The target was an aspartate dehydrogenase domain-containing protein.

Target sequence: MERINQAGSESEAKLYVASGAIGGFDLMRAVRFGGLGDAEIHTTKNPHSLNGAPYLDGKELPEHQEQLVFKGSSREAIAGFPKNVNVAVSMALATLGVDETRVKISSCPGLEINIHDIRLNGDFGTIEIKVAVKPSEKNAKSSTLAAWSVLALLEKMSQTIML

Starting minibinder sequence: FDDDDDDFDELLRDPNVTIIVFPIADPDDSPLSRAELRDAYRAARDRFGYDAVRRGRLRDDDGIYFLVLAFRR

The two are predicted to dock like this:
């Protein structure tokens, strides 16, 4: 990795992190200068999306009962739910890192959307960001937020005034 | 993170290249399906003049990976 870091410091290419399934990265980065002390994400998904995770060790979640299934650091969530916590990874990288950010994961039977609730606390006060959107579907007519974030970023880069 | 792809280093030196990364927890995961990626590439070319030139993956020391998409205009 030394070579990419050296090339990056001498790089003329533009390198950007896509927002993926969340937004608010500008806000998350800004509040670090405002005394950010705590960052947590609570992700809620259908049990079918969570089943098979290493943390569950082969057990299936109830199909008729909502429950909190995980609470820990972002690092622990990456190990326990690697296919379900990309948003938590993004939050951790934008804020306090994987050891100092917290994750909760809830299972909600019948849920047809993914819900991410981010809470940031510090000297500035409290900021809450909620994203409640449909998961990636196999229907051919729609793009996910991840795909849309790529296009939004490229559009921004194609303009003189970057928003 | 770690990258032993020499072609990626050449892209980093090209001022006409834009590199977009997605942080991911599973090295085999993708936030975009193949169909979604294809549609995004088409739109990027048709609407903004960007050609997709590379897709790859990078590894971070913290057990985090990145899906890497490179575009040239």
């Amino acid at each position: 990795m030394e070579r990419i870091n050296q090339a990056g410091s001498e790089s003329e290419a533009k390198l950007y992190v896509a927002s993926g399934a969340i937004g608010g990265f500008d806000l998350m980065r800004a509040v670090r200068f405002g005394g950010l002390g705590d960052a947590e994400i609570h992700t809620t998904k259908n049990p079918h999306s969570l089943n098979g995770a290493p943390y569950l060790d082969g057990k299936e979640l109830p199909e008729h009962q909502e429950q909190l299934v995980f609470k820990g650091s972002s690092r622990e969530a990456i190990a326990g739910f690697p296919k379900n916590v990309n948003v938590a990874v993004s939050m951790a990288l934008a804020t306090l890192g994987v050891d100092e950010t917290r994750v909760k994961i809830s299972s909600c039977p019948g849920l047809e959307i993914n819900i991410h609730d981010i809470r940031l606390n510090g000297d500035f006060g409290t900021i809450e960001i909620k994203v409640a959107v449909k998961p990636s579907e196999k229907n051919a007519k729609s793009s996910t937020l991840a795909a849309w974030s790529v296009l939004a970023l490229l559009e921004k880069m194609s303009q003189t005034i970057m928003l | 993170f770690d990258d032993d792809d020499d072609d990626f280093d050449e892209l980093l030196r090209d001022p006409n290249v834009t590199i977009i990364v997605f942080p991911i927890a599973d090295p085999d995961d993708s936030p975009l399906s193949r169909a979604e990626l294809r549609d995004a590439y088409r739109a990027a070319r048709d609407r903004f003049g960007y050609d997709a030139v590379r897709r790859g993956r990078l590894r971070d020391d913290d057990g985090i990976y990145f899906l890497v998409l490179a575009f040239r205009r």

Nothing was measured at the bench; all structures and effects on binding were predicted by a model.

The first mutant changed binder Leu32 to Gln and Asp39 to Ser, and against the starting design it was predicted to lose on binding. Leu32, in a loop, had rested on target Ala146 and Ala147, whereas glutamine found no lasting partner. Position 39, in the second helix, had little contact with either side chain. The loss of a small nonpolar contact was the likelier cause, and the starting sequence remained the working design.

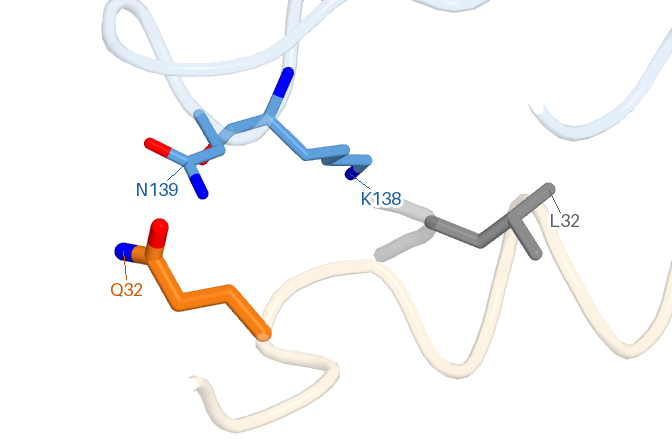
Binder Leu32 to Gln near target Lys138 and Asn139, with the old binder laid onto the new pose (old side chain gray, new orange, target residues blue). Dashes in these pictures mark polar contacts in a single prediction; some don't hold up in repeat predictions, and the text doesn't count them.

For the mutant with binder Asp2 to Ala and Ala43 to Glu, binding was expected to be on par with the working design's. Position 2, in the first helix, never engaged the target steadily. In the second helix, Glu43 lay against target Leu151 as alanine had, presumably through its methylene groups. Binder Phe48 lost contact with that leucine at no evident net cost. Neither change was kept.

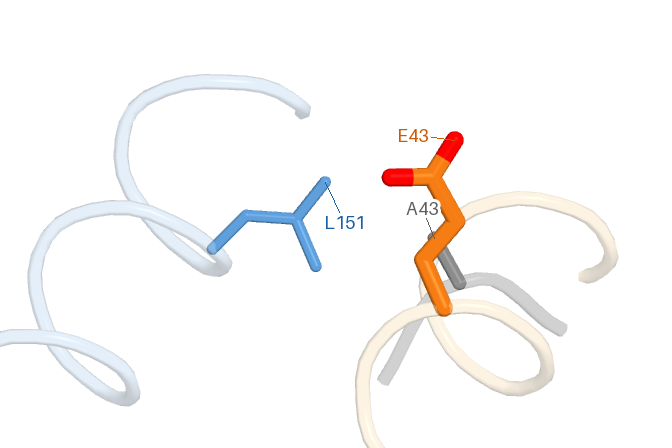
Binder Ala43 to Glu beside target Leu151.

Changing binder Asp5 to Glu and Asp9 to Ile appeared to boost predicted binding. Neither aspartate, both in the first helix, had made a steady target contact. Glu5, longer by one methylene, formed a salt bridge with target Arg3 and leaned on Arg3 and Ile4, while Ile9 covered target Arg3, Ile4 and Ala7. Binder Leu12 traded backbone hydrogen bonds to target Glu12 and Ala13 for packing on Ala13 and Leu15. Charge pairing and nonpolar burial could each have helped, and both changes entered the working design.

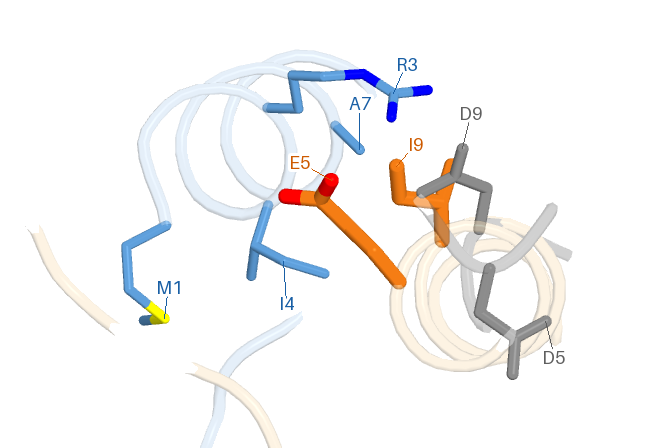
Binder Asp9 to Ile and Asp5 to Glu with target Met1, Arg3, Ile4 and Ala7.

The pair of binder Val21 to Ala and Glu36 to Tyr underperformed the working design in the model. In the first strand, Ala21 retained the backbone hydrogen bonds to target Tyr16 and Ala18 but no longer reached Val17. In the second helix, Tyr36 replaced a hydrogen bond to target Ser136 with packing against Ser136 and Thr144. Either thinner packing across the paired strands or the missing polar bond could have been responsible, and the pair was discarded.

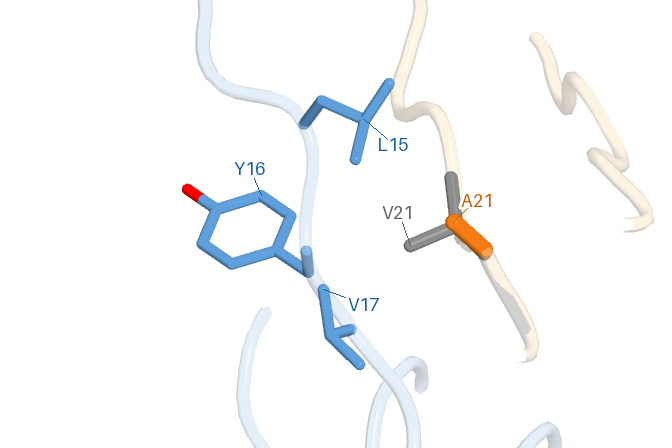
Binder Val21 to Ala alongside target Leu15, Tyr16 and Val17.

Against the working design, binder Phe48 to Tyr with Phe71 to Met was a predicted loss. Tyr48, in the second helix, hydrogen-bonded to target Glu155 and shifted its packing from Leu151 to Leu154. In the third strand, Phe71 had covered target Val150 and Leu154, but methionine only grazed Leu154. The new polar bond may have been poor compensation for uncovering a hydrophobic helix face. Both phenylalanines stayed.

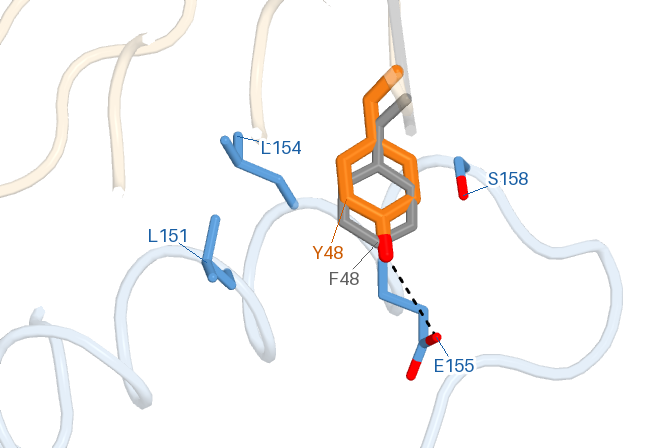
Binder Phe48 to Tyr with target Leu151, Leu154, Glu155 and Ser158.

With binder Ile20 to Leu and Phe48 to Met, binding was expected to be weaker than the working design's. Ile20, in the first strand, had touched target Ala18, Leu153 and Leu154; leucine kept Leu153 and gained Val150 but let go of the others. Met48 preserved the contacts with target Leu151 and Glu155 and added Leu154. Since both replacements were hydrophobic, side-chain shape probably mattered. Neither was adopted.

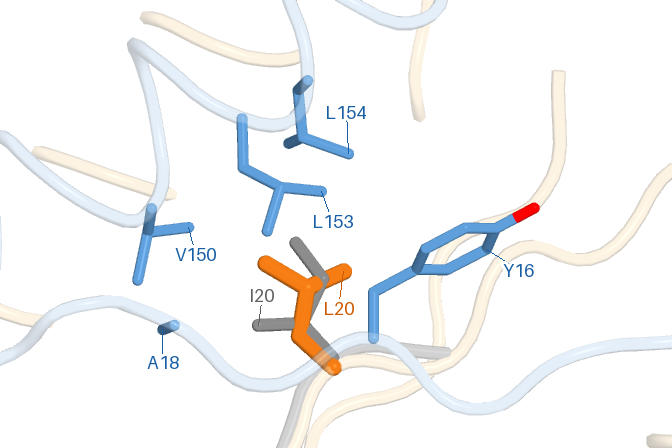
Binder Ile20 to Leu among target Tyr16, Ala18, Val150, Leu153 and Leu154.

In the calculations, binder Ala35 to Leu with Phe48 to His appeared to compromise binding. Leu35, in the second helix, reached target Ala140, but the smaller, more polar His48 held only target Glu155 and lost Leu151. The mutant was set aside. Tyrosine, methionine and histidine had all accompanied declines, suggesting that position 48 suited a nonpolar ring, although none was tried alone.

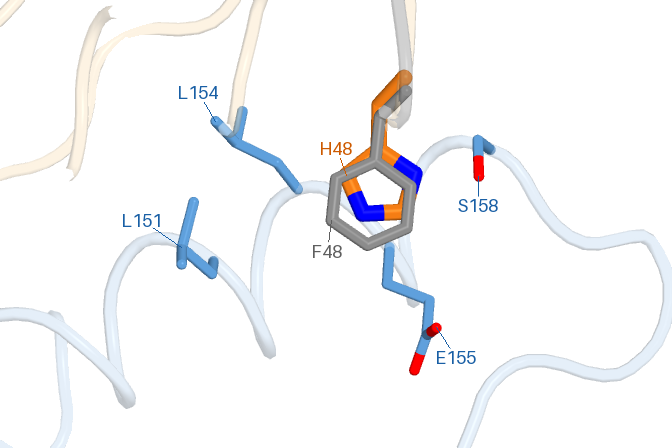
Binder Phe48 to His with target Leu151, Leu154, Glu155 and Ser158.

The mutant combining binder Glu5 to Ser and Ala44 to Arg fell far below the working design in predicted binding. Serine, short and uncharged, gave up the salt bridge to target Arg3 and most of the packing on Arg3 and Ile4. Arg44, in the second helix, brought a charge near target Leu151 while scarcely touching it. The result was consistent with a useful role for Glu5, though the arginine may also have hurt. Both changes were rejected.

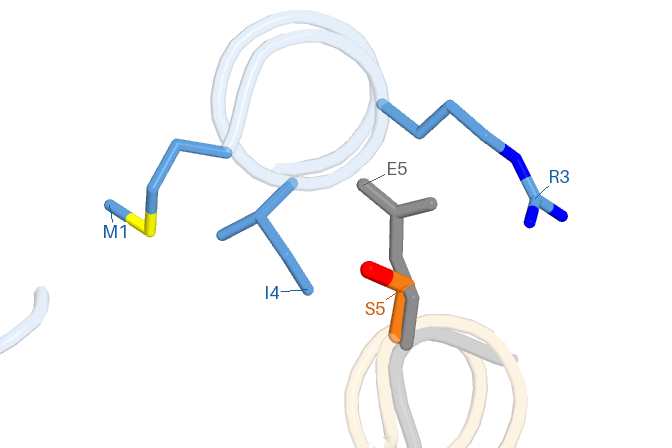
Binder Glu5 to Ser near target Met1, Arg3 and Ile4.

Against the working design, binder Phe8 to Ile with Asp61 to Glu was predicted to win on binding. Phe8, in the first helix, had only brushed target Ile4, whereas the compact, branched isoleucine settled against it. Position 61, in the second strand, had no steady partner before or after. Elsewhere, binder Ile20 gained target Val150, and binder Ile64 gained target Ile78. The contacts pointed toward a better fit at position 8, but the changes were not separated, and both were carried forward.

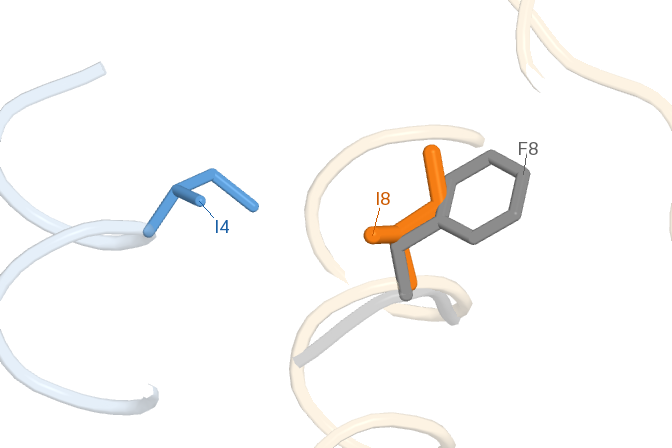
Binder Phe8 to Ile beside target Ile4.

For binder Asp26 to Ser with Phe66 to Tyr, the expected binding was weaker than that of the updated working design. Ser26, in a loop, still touched target Pro82 but lost the salt bridge to Lys83, which paired with binder Asp28 instead. Tyr66, in the third strand, kept target Leu93 but lost Met1. The substitute bridge may have been poorer, or the added hydroxyl may have suited its nonpolar surroundings badly. The working design stood.

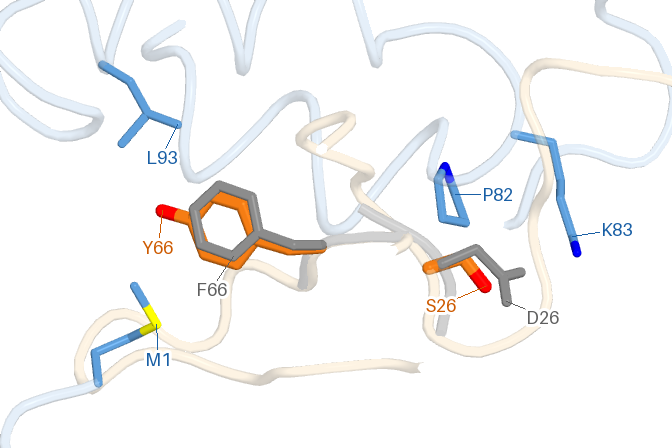
Binder Asp26 to Ser and Phe66 to Tyr with target Met1, Pro82, Lys83 and Leu93.

Changing binder Tyr50 to Phe and Asp51 to Thr appeared neutral for modelled binding. Loop residue 50 lay on target Leu154 with or without its hydroxyl, implying that the ring supplied the contact. Position 51, in the second strand, had no lasting contact in either form. With no advantage, the changes were not retained.

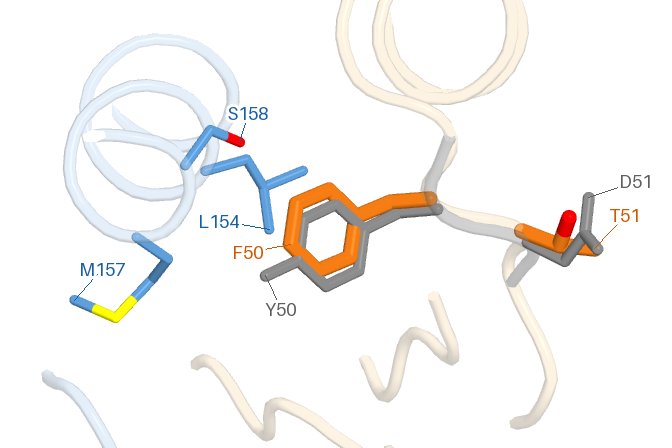
Binder Tyr50 to Phe and Asp51 to Thr with target Leu154, Met157 and Ser158.

Binder Ile20 to Leu, now paired with Ala40 to Arg, greatly underperformed the working design in predicted binding. Leu20 again lost target Ala18, while holding Val150, Leu153 and Leu154. Arg40, in the second helix, hydrogen-bonded to the backbone of target Ala147 and pressed on Ala147 and Leu151, but binder Glu36 lost its hydrogen bond to target Thr144. A bulky charged group on this nonpolar surface may have cost more than its contacts returned. The mutant was dropped.

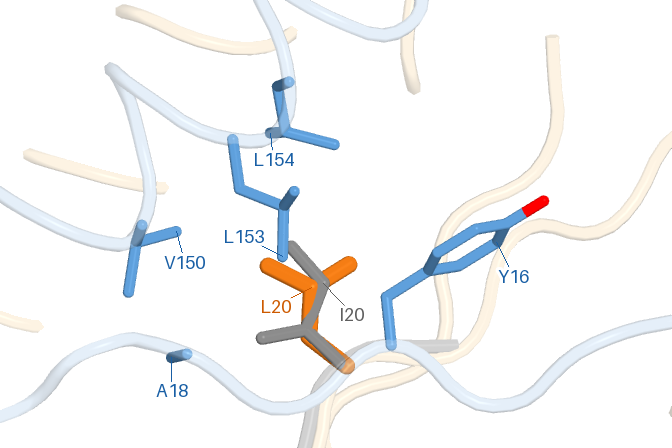
Binder Ile20 to Leu with target Tyr16, Ala18, Val150, Leu153 and Leu154.

Against the working design, binder Pro23 to Val with Asp62 to Met was predicted to lose heavily. Pro23, in the first strand, had nestled among target Val17, Val89, Ser90 and Leu93. Valine left that site and merely skimmed target Ala18, Ala146 and Val150, suggesting a shifted pose. Loop residue Met62 kept target Val98 but forfeited the salt bridge to Arg75. Proline's backbone constraint and aspartate's charge could both have mattered, and both original residues stayed.

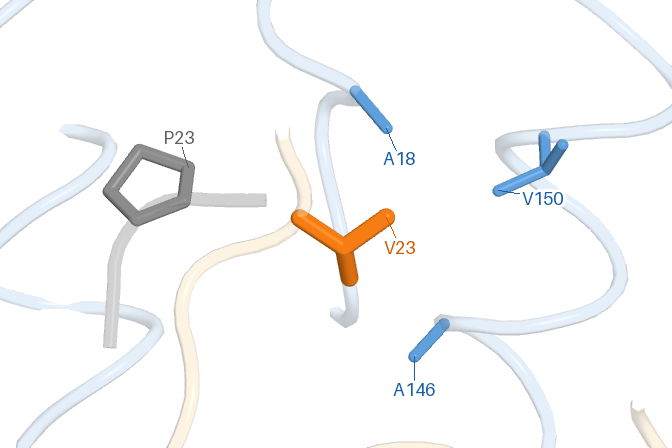
Binder Pro23 to Val near target Ala18, Ala146 and Val150, with the old binder laid onto the new pose.

With binder Glu36 to Val and Ala44 to Met, both in the second helix, binding was expected to be far weaker than the working design's. Valine could not reproduce the hydrogen bond to target Thr144 and hardly reached Ala147. Met44 gained packing on target Val150, Leu151 and Leu154, yet, like arginine there, accompanied a steep decline. Position 44 may have had little spare room, although the lost polar bond offered another explanation. Neither change was taken up.

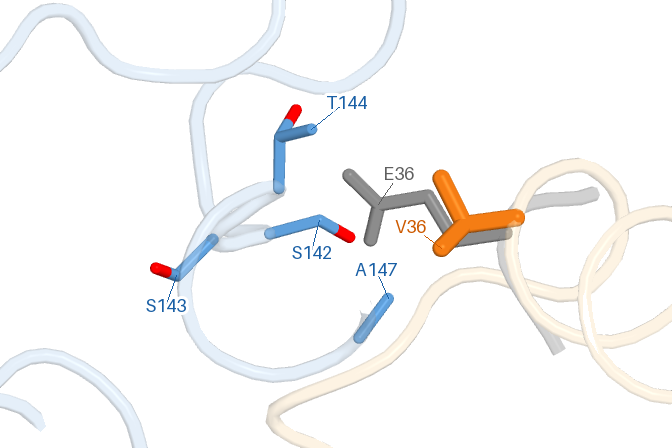
Binder Glu36 to Val with target Ser142, Ser143, Thr144 and Ala147.

Binder Val21 to Phe with Gly63 to Val appeared to weaken computed binding. Phe21 kept the strand contacts and added target Met1, while loop residue Val63 met target Ile78 and Val98. Meanwhile, binder Leu12 shifted from target Ile4 and Ala13 to Ala7, binder Thr18 lost target Tyr16, and backbone hydrogen bonds formed to target Lys14. These mixed contacts did not clearly explain the decline, and the pair was not kept.

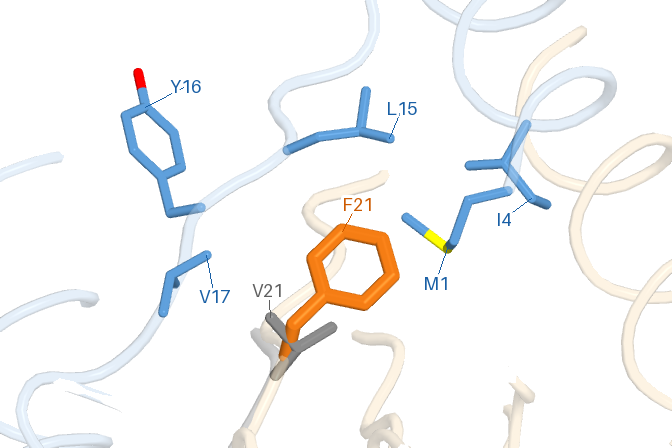
Binder Val21 to Phe among target Met1, Ile4, Leu15, Tyr16 and Val17.

The mutant with binder Ile19 to Asp and Ala25 to Ser ranked far below the working design in predicted binding. It could not be placed reliably on the target, so its contacts were unknown. Ile19, in the first strand, had lain against target Leu15 and paired with the backbone of Tyr16. Loop residue Ala25 had fitted against target Ile78 and Pro82, its backbone bonded to Asn86. Adding charge and polarity at these nonpolar contacts plausibly disrupted docking, and the mutant was rejected.

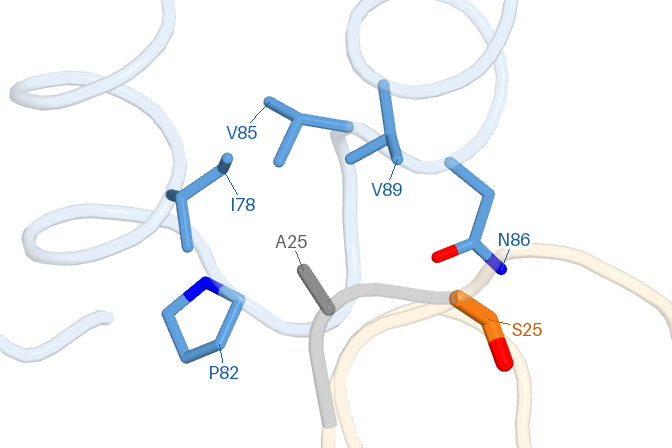
Binder Ala25 to Ser with target Ile78, Pro82, Val85, Asn86 and Val89, the mutant laid onto the earlier design's pose.

The best design overall carried Asp5 to Glu, Phe8 to Ile, Asp9 to Ile and Asp61 to Glu. It was predicted to bind far better than the start, with a confidently modelled interface.

Final sequence: FDDDEDDIIELLRDPNVTIIVFPIADPDDSPLSRAELRDAYRAARDRFGYDAVRRGRLRDEDGIYFLVLAFRR

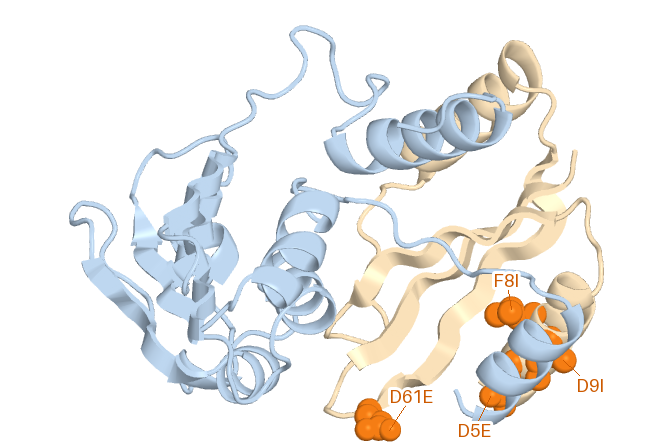
The final complex, with the target pale blue, the binder pale orange and side chains differing from the start as orange spheres.

The predictions favored a binder whose first strand paired with the backbone of target Tyr16 and Ala18 and presented closely fitting nonpolar residues: Ile19, Ile20, Val21, Phe22 and Pro23. The gains accompanied a first helix with Glu5 opposite target Arg3, and Ile8 and Ile9 against target Ile4. The hydrophobic target face of Val150, Leu151 and Leu154 was best served by binder Phe48 and Phe71, with tyrosine or phenylalanine at 50. Around this core, the favored designs kept binder Leu32 on target Ala146 and Ala147, binder Asp26 and Asp62 opposite target Lys83 and Arg75, and binder Glu36 bonded to target Thr144.

The predictions disfavored mutants that made nonpolar contacts polar, removed those acidic partners, resized binder Val21, or put large side chains at binder positions 40 and 44, even when contacts were added. Because the changes came in pairs, each preference at a single position remained an inference.